Interviewer: The target is a PD(D/E)XK endonuclease domain-containing protein from Bdellovibrionota: MKIESELTLTKVPYKKLSGKAKETYNFQKVSAMLVDYGFATNWLNVDFESADFIAAHFNGVDIIKVQLKSRITISKKYMGKGKDIYICFPLGDSFCLVSHNKLVQYIGKATDWLKSYSWRKNNGYSAAQPSKKLKELLAKHLL

The starting binder is a nanobody: EVQLVESGGGLVQAGGSLRLSCVASGITSGLIVVAWYRQPPGNERDWVATIFTDDIFYADSVKGRFTVSRDNAKNTLYLQMNSLEPEDTATYYCWDFLLTIWGQGTLVTVSS

Structure prediction before any mutation:
Amino acid sequence: MKIESELTLTKVPYKKLSGKAKETYNFQKVSAMLVDYGFATNWLNVDFESADFIAAHFNGVDIIKVQLKSRITISKKYMGKGKDIYICFPLGDSFCLVSHNKLVQYIGKATDWLKSYSWRKNNGYSAAQPSKKLKELLAKHLL
Amino acid sequence: EVQLVESGGGLVQAGGSLRLSCVASGITSGLIVVAWYRQPPGNERDWVATIFTDDIFYADSVKGRFTVSRDNAKNTLYLQMNSLEPEDTATYYCWDFLLTIWGQGTLVTVSS
């Protein structure tokens, strides 16, 4: 029995976390922020309609599907019939939560990403950093 | 092919009770986000209740009288309706948010 041992807590930089640990960390932070807006969250353990989690408002009627990304991402697979999917990603010191349709609109206004080979041929685009102009358009969607 | 089928509607006197069922056929993700709505004659659909995983939210007009429960083994959502009033007369629908599908409805008539 190790009754004389005590756990030592030493912080680990985010960048050293595994991909799964980063995903879990980000979900936990976003989930806590969403409670302040009146939303409960549920992580989907199976791949369903390309969503990572569901957020439901306590009013019982405002319900969204969310794809959690490590960086700003758009994909043609989210552009279909049915209810819009939301994209959530780190931006500045917070997270951006914005509908995919609106995000594509902003990207078309602020960048040439929709003319890129990746978007045109590979049906998607992802980038580490949004431009200054794109960040300005996204500011009102920060949590 | 996923379908929602409501049942259990009928005629009941005011103050009475009914239990509605919504059976999901096919595979769902465990009835994660499913709601009951109702449509009174000649009116639009009104929200009644939502089950979101283990949380249940109710419209103010039904709180304390209606209870939602589920049986995941049977892919079934229930609406227990007590202390029924004539204003509860409506066709009751279940709705699955993830699949964006409605059932065909079950008619509840509450007589005075």
């Amino acid at each position: 029995m190790k009754i004389e041992s005590e756990l030592t807590l030493t912080k680990v930089p985010y960048k050293k976390l595994s991909g799964k640990a980063k995903e879990t960390y980000n979900f936990q932070k976003v989930s806590a922020m969403l409670v302040d807006y009146g939303f409960a969250t549920n992580w989907l353990n199976v791949d369903f309609e390309s969503a990572d989690f569901i957020a439901a408002h306590f009013n019982g009627v405002d319900i969204i599907k969310v794809q959690l990304k490590s960086r700003i991402t758009i994909s043609k697979k989210y552009m279909g019939k049915g209810k819009d999917i939301y994209i959530c990603f780190p931006l500045g010191d917070s997270f951006c939560l914005v509908s995919h349709n609106k995000l594509v609109q902003y990207i078309g206004k602020a960048t040439d990403w929709l003319k890129s080979y990746s978007w045109r041929k590979n049906n998607g685009y992802s980038a580490a950093q949004p431009s200054k102009k794109l960040k300005e358009l996204l500011a009102k969607h920060l949590l | 092919e996923v379908q929602l089928v409501e049942s259990g509607g009928g005629l009941v006197q005011a103050g009475g009770s009914l239990r509605l069922s919504c059976v999901a056929s096919g595979i769902t993700s465990g009835l994660i986000v499913v709601a009951w709505y109702r449509q009174p004659p000649g009116n639009e659909r009104d929200w009644v209740a939502t089950i979101f995983t283990d949380d249940i939210f109710y419209a103010d007009s039904v709180k304390g009288r209606f209870t939602v429960s589920r049986d995941n083994a049977k892919n079934t959502l229930y609406l227990q309706m007590n202390s029924l009033e004539p204003e509860d007369t409506a066709t009751y629908y279940c709705w699955d948010f993830l699949l964006t599908i409605w059932g065909q409805g079950t008619l509840v008539t509450v007589s005075s």

Where do they meet?

Designer: On target strands carrying A40 to N42, I54 to H57, I63 and K65, and on nearby loops. The nanobody's CDR2 lies across the strands and the F58 to G60 loop, which framework W47 also touches, while CDR3 reaches F48, I54 and I63 to K65. Numbering is sequential along each chain. Every structure and outcome here is computed, and no binding has been measured.

Interviewer: Does the first candidate, L98→F, improve binding?

Designer: No, a large regression is predicted. In CDR3, L98 rests against target F48 and I54. With phenylalanine, no reliable pose emerges, perhaps because a rigid ring fits there less easily.

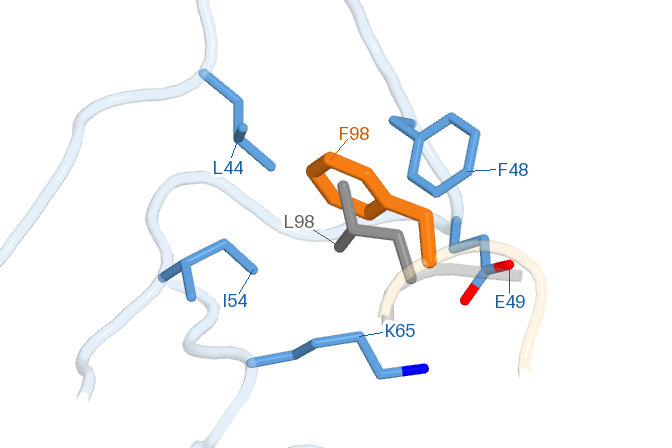
L98→F overlaid on the earlier pose near target F48, I54 and K65, with the old side chain gray, the new one orange and target residues blue. The close-ups each come from a single predicted structure, whose polar contacts are dashed; the discussion ignores those that don't recur across predictions.

Interviewer: Does F52→P damage binding?

Designer: It does; predicted binding suffers badly. In CDR2, F52 spans target A40, T41, N42, I54 and A56. Proline lacks that reach and constrains the backbone, and either could explain why the placement becomes uncertain.

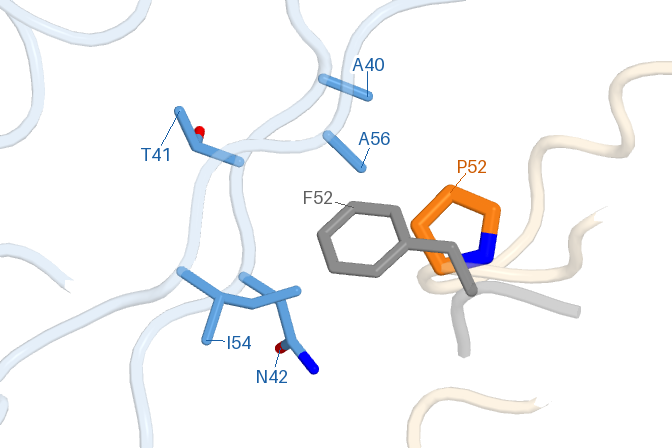
F52→P beside target A40, T41, N42, I54 and A56.

Interviewer: Does F52→Y raise, lower or preserve binding?

Designer: It lowers predicted binding sharply, leaving no dependable pose. The ring survives, so the added hydroxyl is the suspect: this largely nonpolar patch may offer it neither room nor a partner.

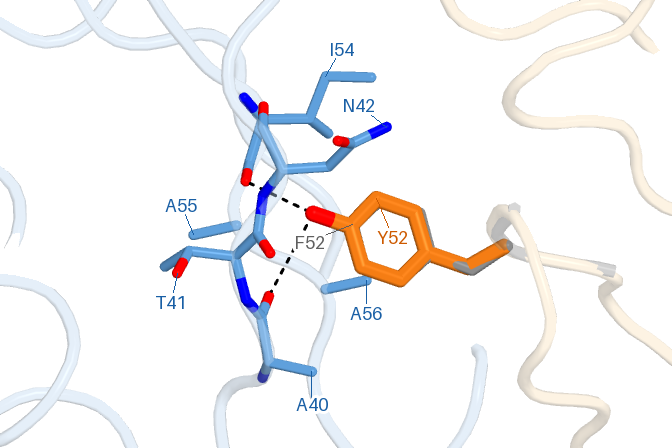
F52→Y beside target A40 to N42 and I54 to A56.

Interviewer: Is D55→E/F57→Q/L98→W positive, negative or null for affinity?

Designer: Strongly negative, by prediction. In CDR2, D55 grazes target A40 and F57 lies on target F58 and G60. The candidate lengthens the acid, makes 57 polar and enlarges 98. It finds no convincing placement, and the blame can't be divided.

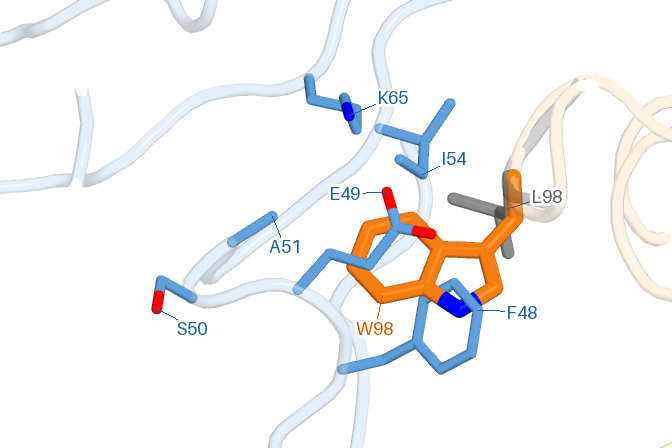
L98→W overlaid on the earlier pose near target F48, I54 and K65.

Interviewer: Is F52→A an improvement?

Designer: No, it is predicted to be far worse, with no trustworthy pose. A methyl group presumably leaves bare most of the strand surface that phenylalanine covers.

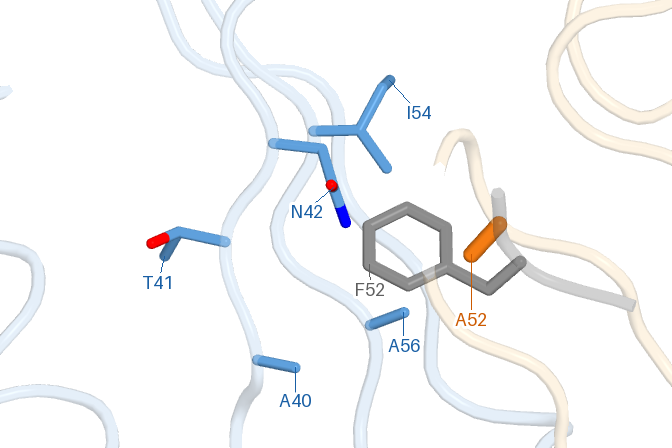
F52→A beside target A40, N42, I54 and A56.

Interviewer: Does S29→F/F52→N/L99→K harm binding?

Designer: Yes, severely in the prediction, and the pose is unresolved. S29 in CDR1 only brushes target V46 and F48, and L99 in CDR3 has no consistent contact. Swapping F52 for a small amide could suffice, given the other results there, but nothing isolates it.

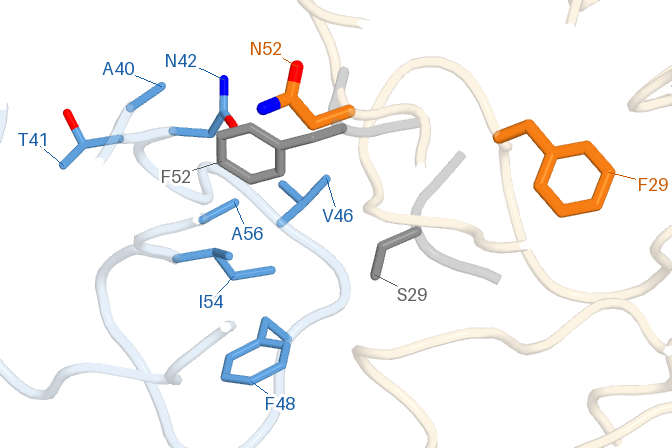
F52→N and S29→F with target A40, N42, V46, F48 and I54.

Interviewer: Which way does V33→I move binding?

Designer: Far down, as modelled. V33 in CDR1 touches target I63. One extra carbon leaves the complex without a clear pose, which suggests that space is tight.

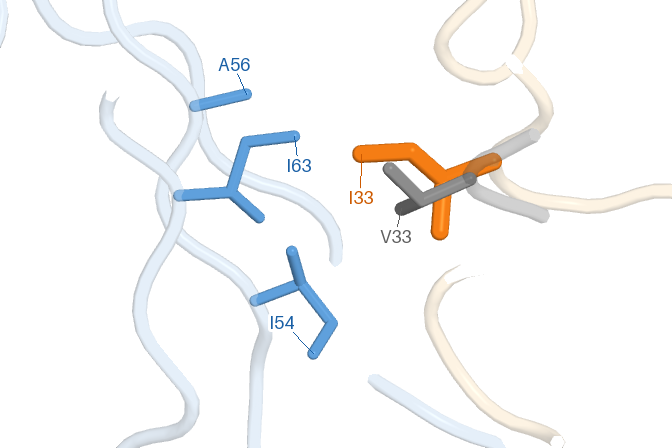
V33→I near target I54, A56 and I63.

Interviewer: How do you rate F57→H for affinity?

Designer: Most likely very negative; the prediction settles on no firm pose. Histidine is smaller and more polar than phenylalanine, so it may cover target F58 and G60 less well.

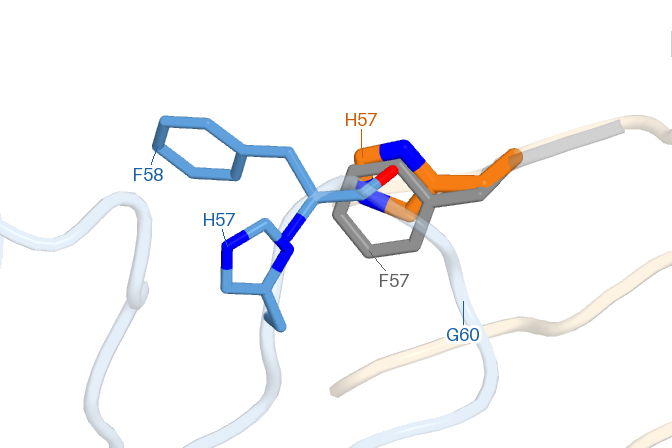
Binder F57→H overlaid on the earlier pose near target H57, F58 and G60.

Interviewer: Does T53→Y make a better binder?

Designer: No, a much poorer one is expected. T53 in CDR2 sits against target N42. Tyrosine may be too bulky there, though with no credible pose, that is an inference.

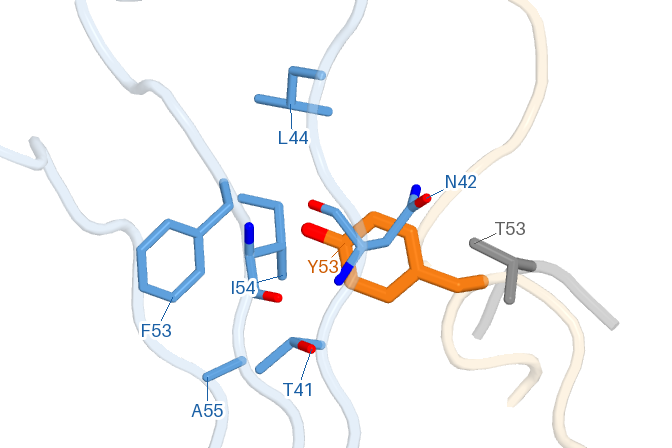
Binder T53→Y overlaid on the earlier pose near target N42, L44 and F53.

Interviewer: Does binding suffer with F57→I?

Designer: It does, heavily, in a prediction that leaves the placement unsettled. Isoleucine is hydrophobic but branched, so the target's F58 and G60 seem to favor a flat face.

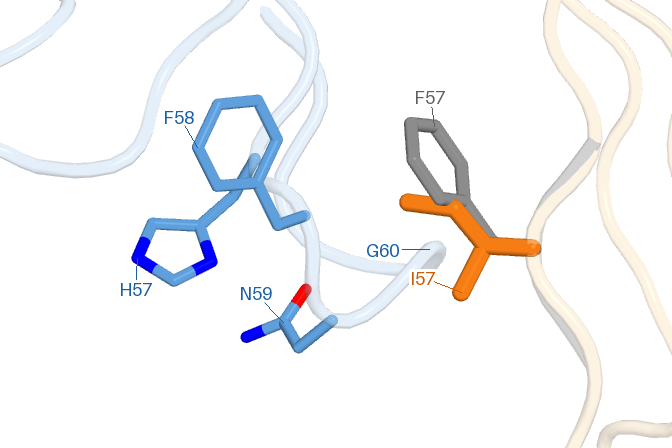
Binder F57→I overlaid on the earlier pose near target H57 to G60.

Interviewer: Does V33→W/F52→Y/L98→G raise, lower or preserve binding?

Designer: It lowers computed binding greatly, and no reliable complex forms. It adds bulk by target I63 and removes the side chain touching target F48 and I54. F52→Y is already damaging alone, so we learn little about the other mutations.

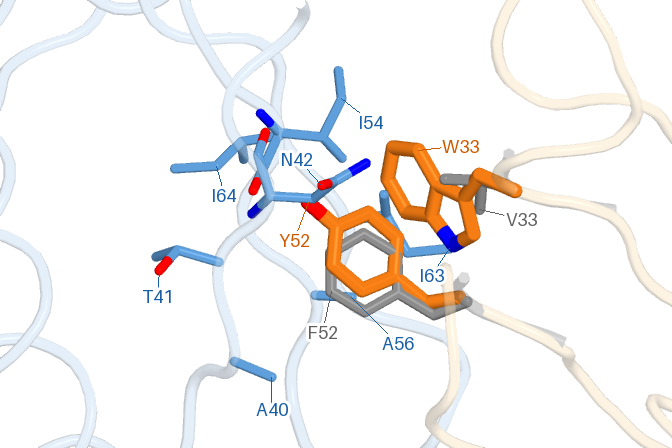
F52→Y and V33→W overlaid on the earlier pose near target A40, N42, I54 and I63.

Interviewer: What is your rating for T53→V?

Designer: Positive, most likely: predicted affinity improves, and this becomes the running best. Valine keeps threonine's shape and its contact with target N42, replacing a hydroxyl with a methyl that may be easier to bury. Binder F52 gains target A55, while F97 and L98 lose target I54, so the contacts alone don't explain the gain.

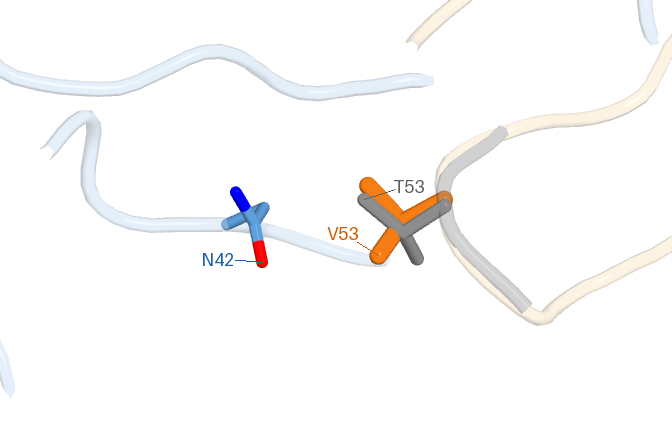
T53→V beside target N42.

Interviewer: Does I32→N/F97→V/L98→F improve on that?

Designer: No, the prediction is a large regression, with no secure pose. I32 in CDR1 skims target I54, F97 in CDR3 lies along target I63 to K65, and L98 touches target F48. Making 32 polar and shrinking 97 could both cost packing, but L98→F alone is very harmful in the starting design.

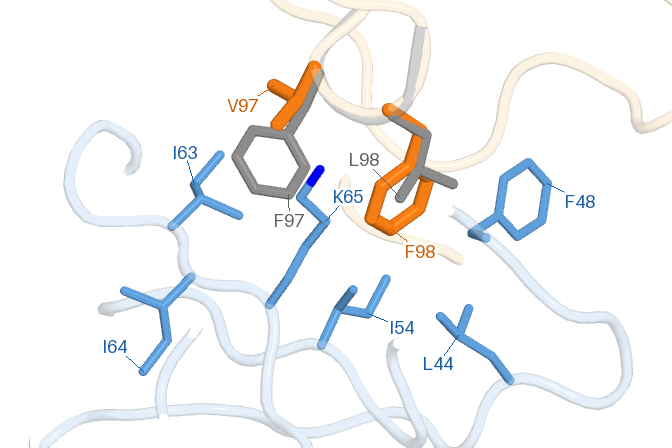
F97→V and L98→F overlaid on the earlier pose near target F48, I54 and I63 to K65.

Interviewer: Is F57→Y damaging?

Designer: It is; predicted binding falls, though less drastically. Tyrosine still lies on target F58 and G60, and binder L98 even gains a backbone hydrogen bond to target K65. These contacts don't account for the drop, though the hydroxyl may be poorly accommodated.

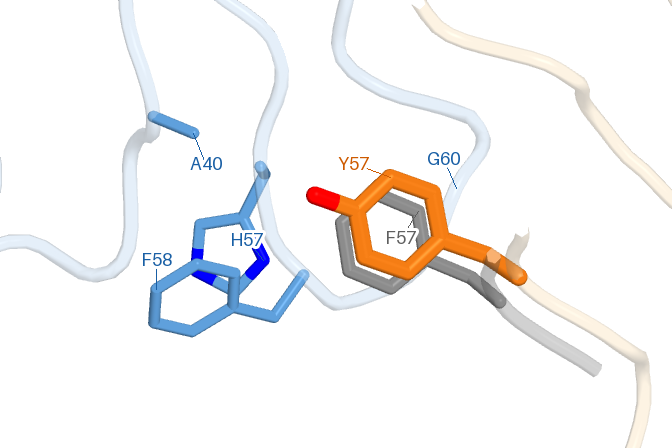
Binder F57→Y near target A40, H57, F58 and G60.

Interviewer: What does L99→R do to binding?

Designer: It raises it in the prediction, so R99 joins V53 in the running best. Leucine has no lasting target contact, and arginine only just reaches target F48. Arginine can pair with aromatic rings and tolerates solvent, but so faint a touch leaves the cause uncertain.

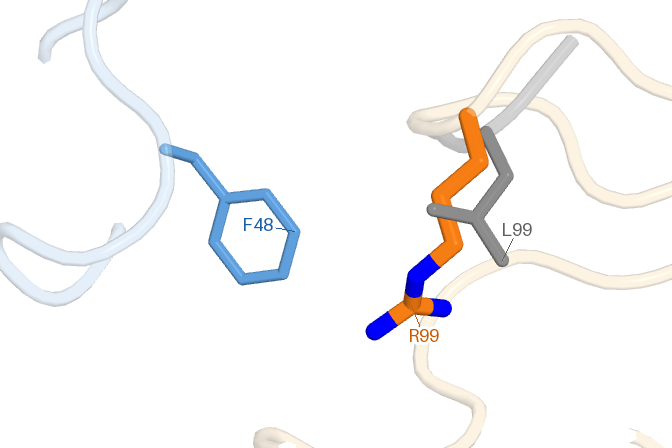
L99→R beside target F48.

Interviewer: Is V33→A/F57→W/T100→E positive, negative or null?

Designer: Positive for predicted affinity, and all three are kept. A33 only grazes target I54 and I63. W57 retains target F58 and G60 and adds A56 and H57. In CDR3, where T100 has no stable contact, E100 forms a salt bridge with target K65, touches G82 and K83, and hydrogen-bonds to the K83 backbone. Binder L98 regains target I54 and makes a backbone hydrogen bond to K65, while F97 loses target I64 and K65. The broader ring and charge pairing plausibly help, but no mutation is tested alone.

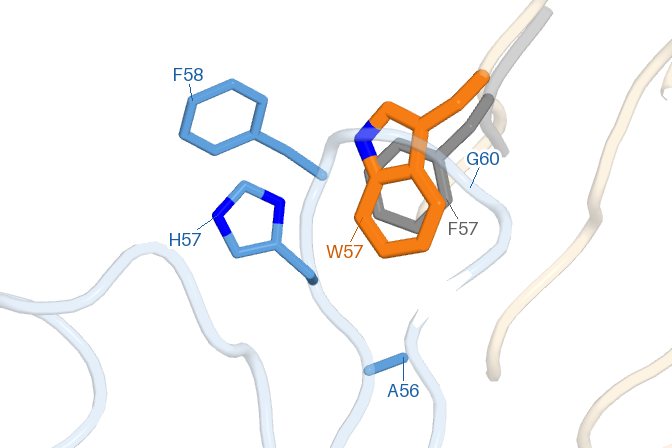
Binder F57→W beside target A56, H57, F58 and G60.

Interviewer: Which design is best overall?

Designer: The one carrying V33→A/T53→V/F57→W/L99→R/T100→E, which has a confident modelled interface and is predicted to bind far better than the start: EVQLVESGGGLVQAGGSLRLSCVASGITSGLIAVAWYRQPPGNERDWVATIFVDDIWYADSVKGRFTVSRDNAKNTLYLQMNSLEPEDTATYYCWDFLREIWGQGTLVTVSS

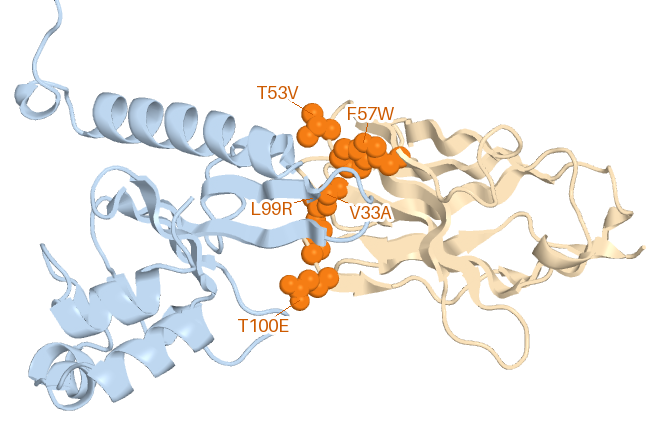
The whole final complex, with the target pale blue, the binder pale orange and side chains that differ from the start as orange spheres.

Interviewer: What does this target want from a binder?

Designer: The predictions favor phenylalanine at binder 52 across the target's strands, a compact valine at 53 against N42, and a broad aromatic at 57 on the A56 to G60 stretch. They favor leucine at 98 by target F48 and I54, arginine at 99, and, as a package with W57, alanine at 33 and glutamate at 100 facing target K65.

In the final model, binder W47 and T50 also hydrogen-bond to the backbone of target G60, S29 hydrogen-bonds to target D47, I32 meets target F48, and F97 covers target V61 and I63, though none of these is varied alone.

The predictions argue against replacing F52, adding bulk at 33, putting large rings at 53 or 98, or using histidine, isoleucine or tyrosine at 57.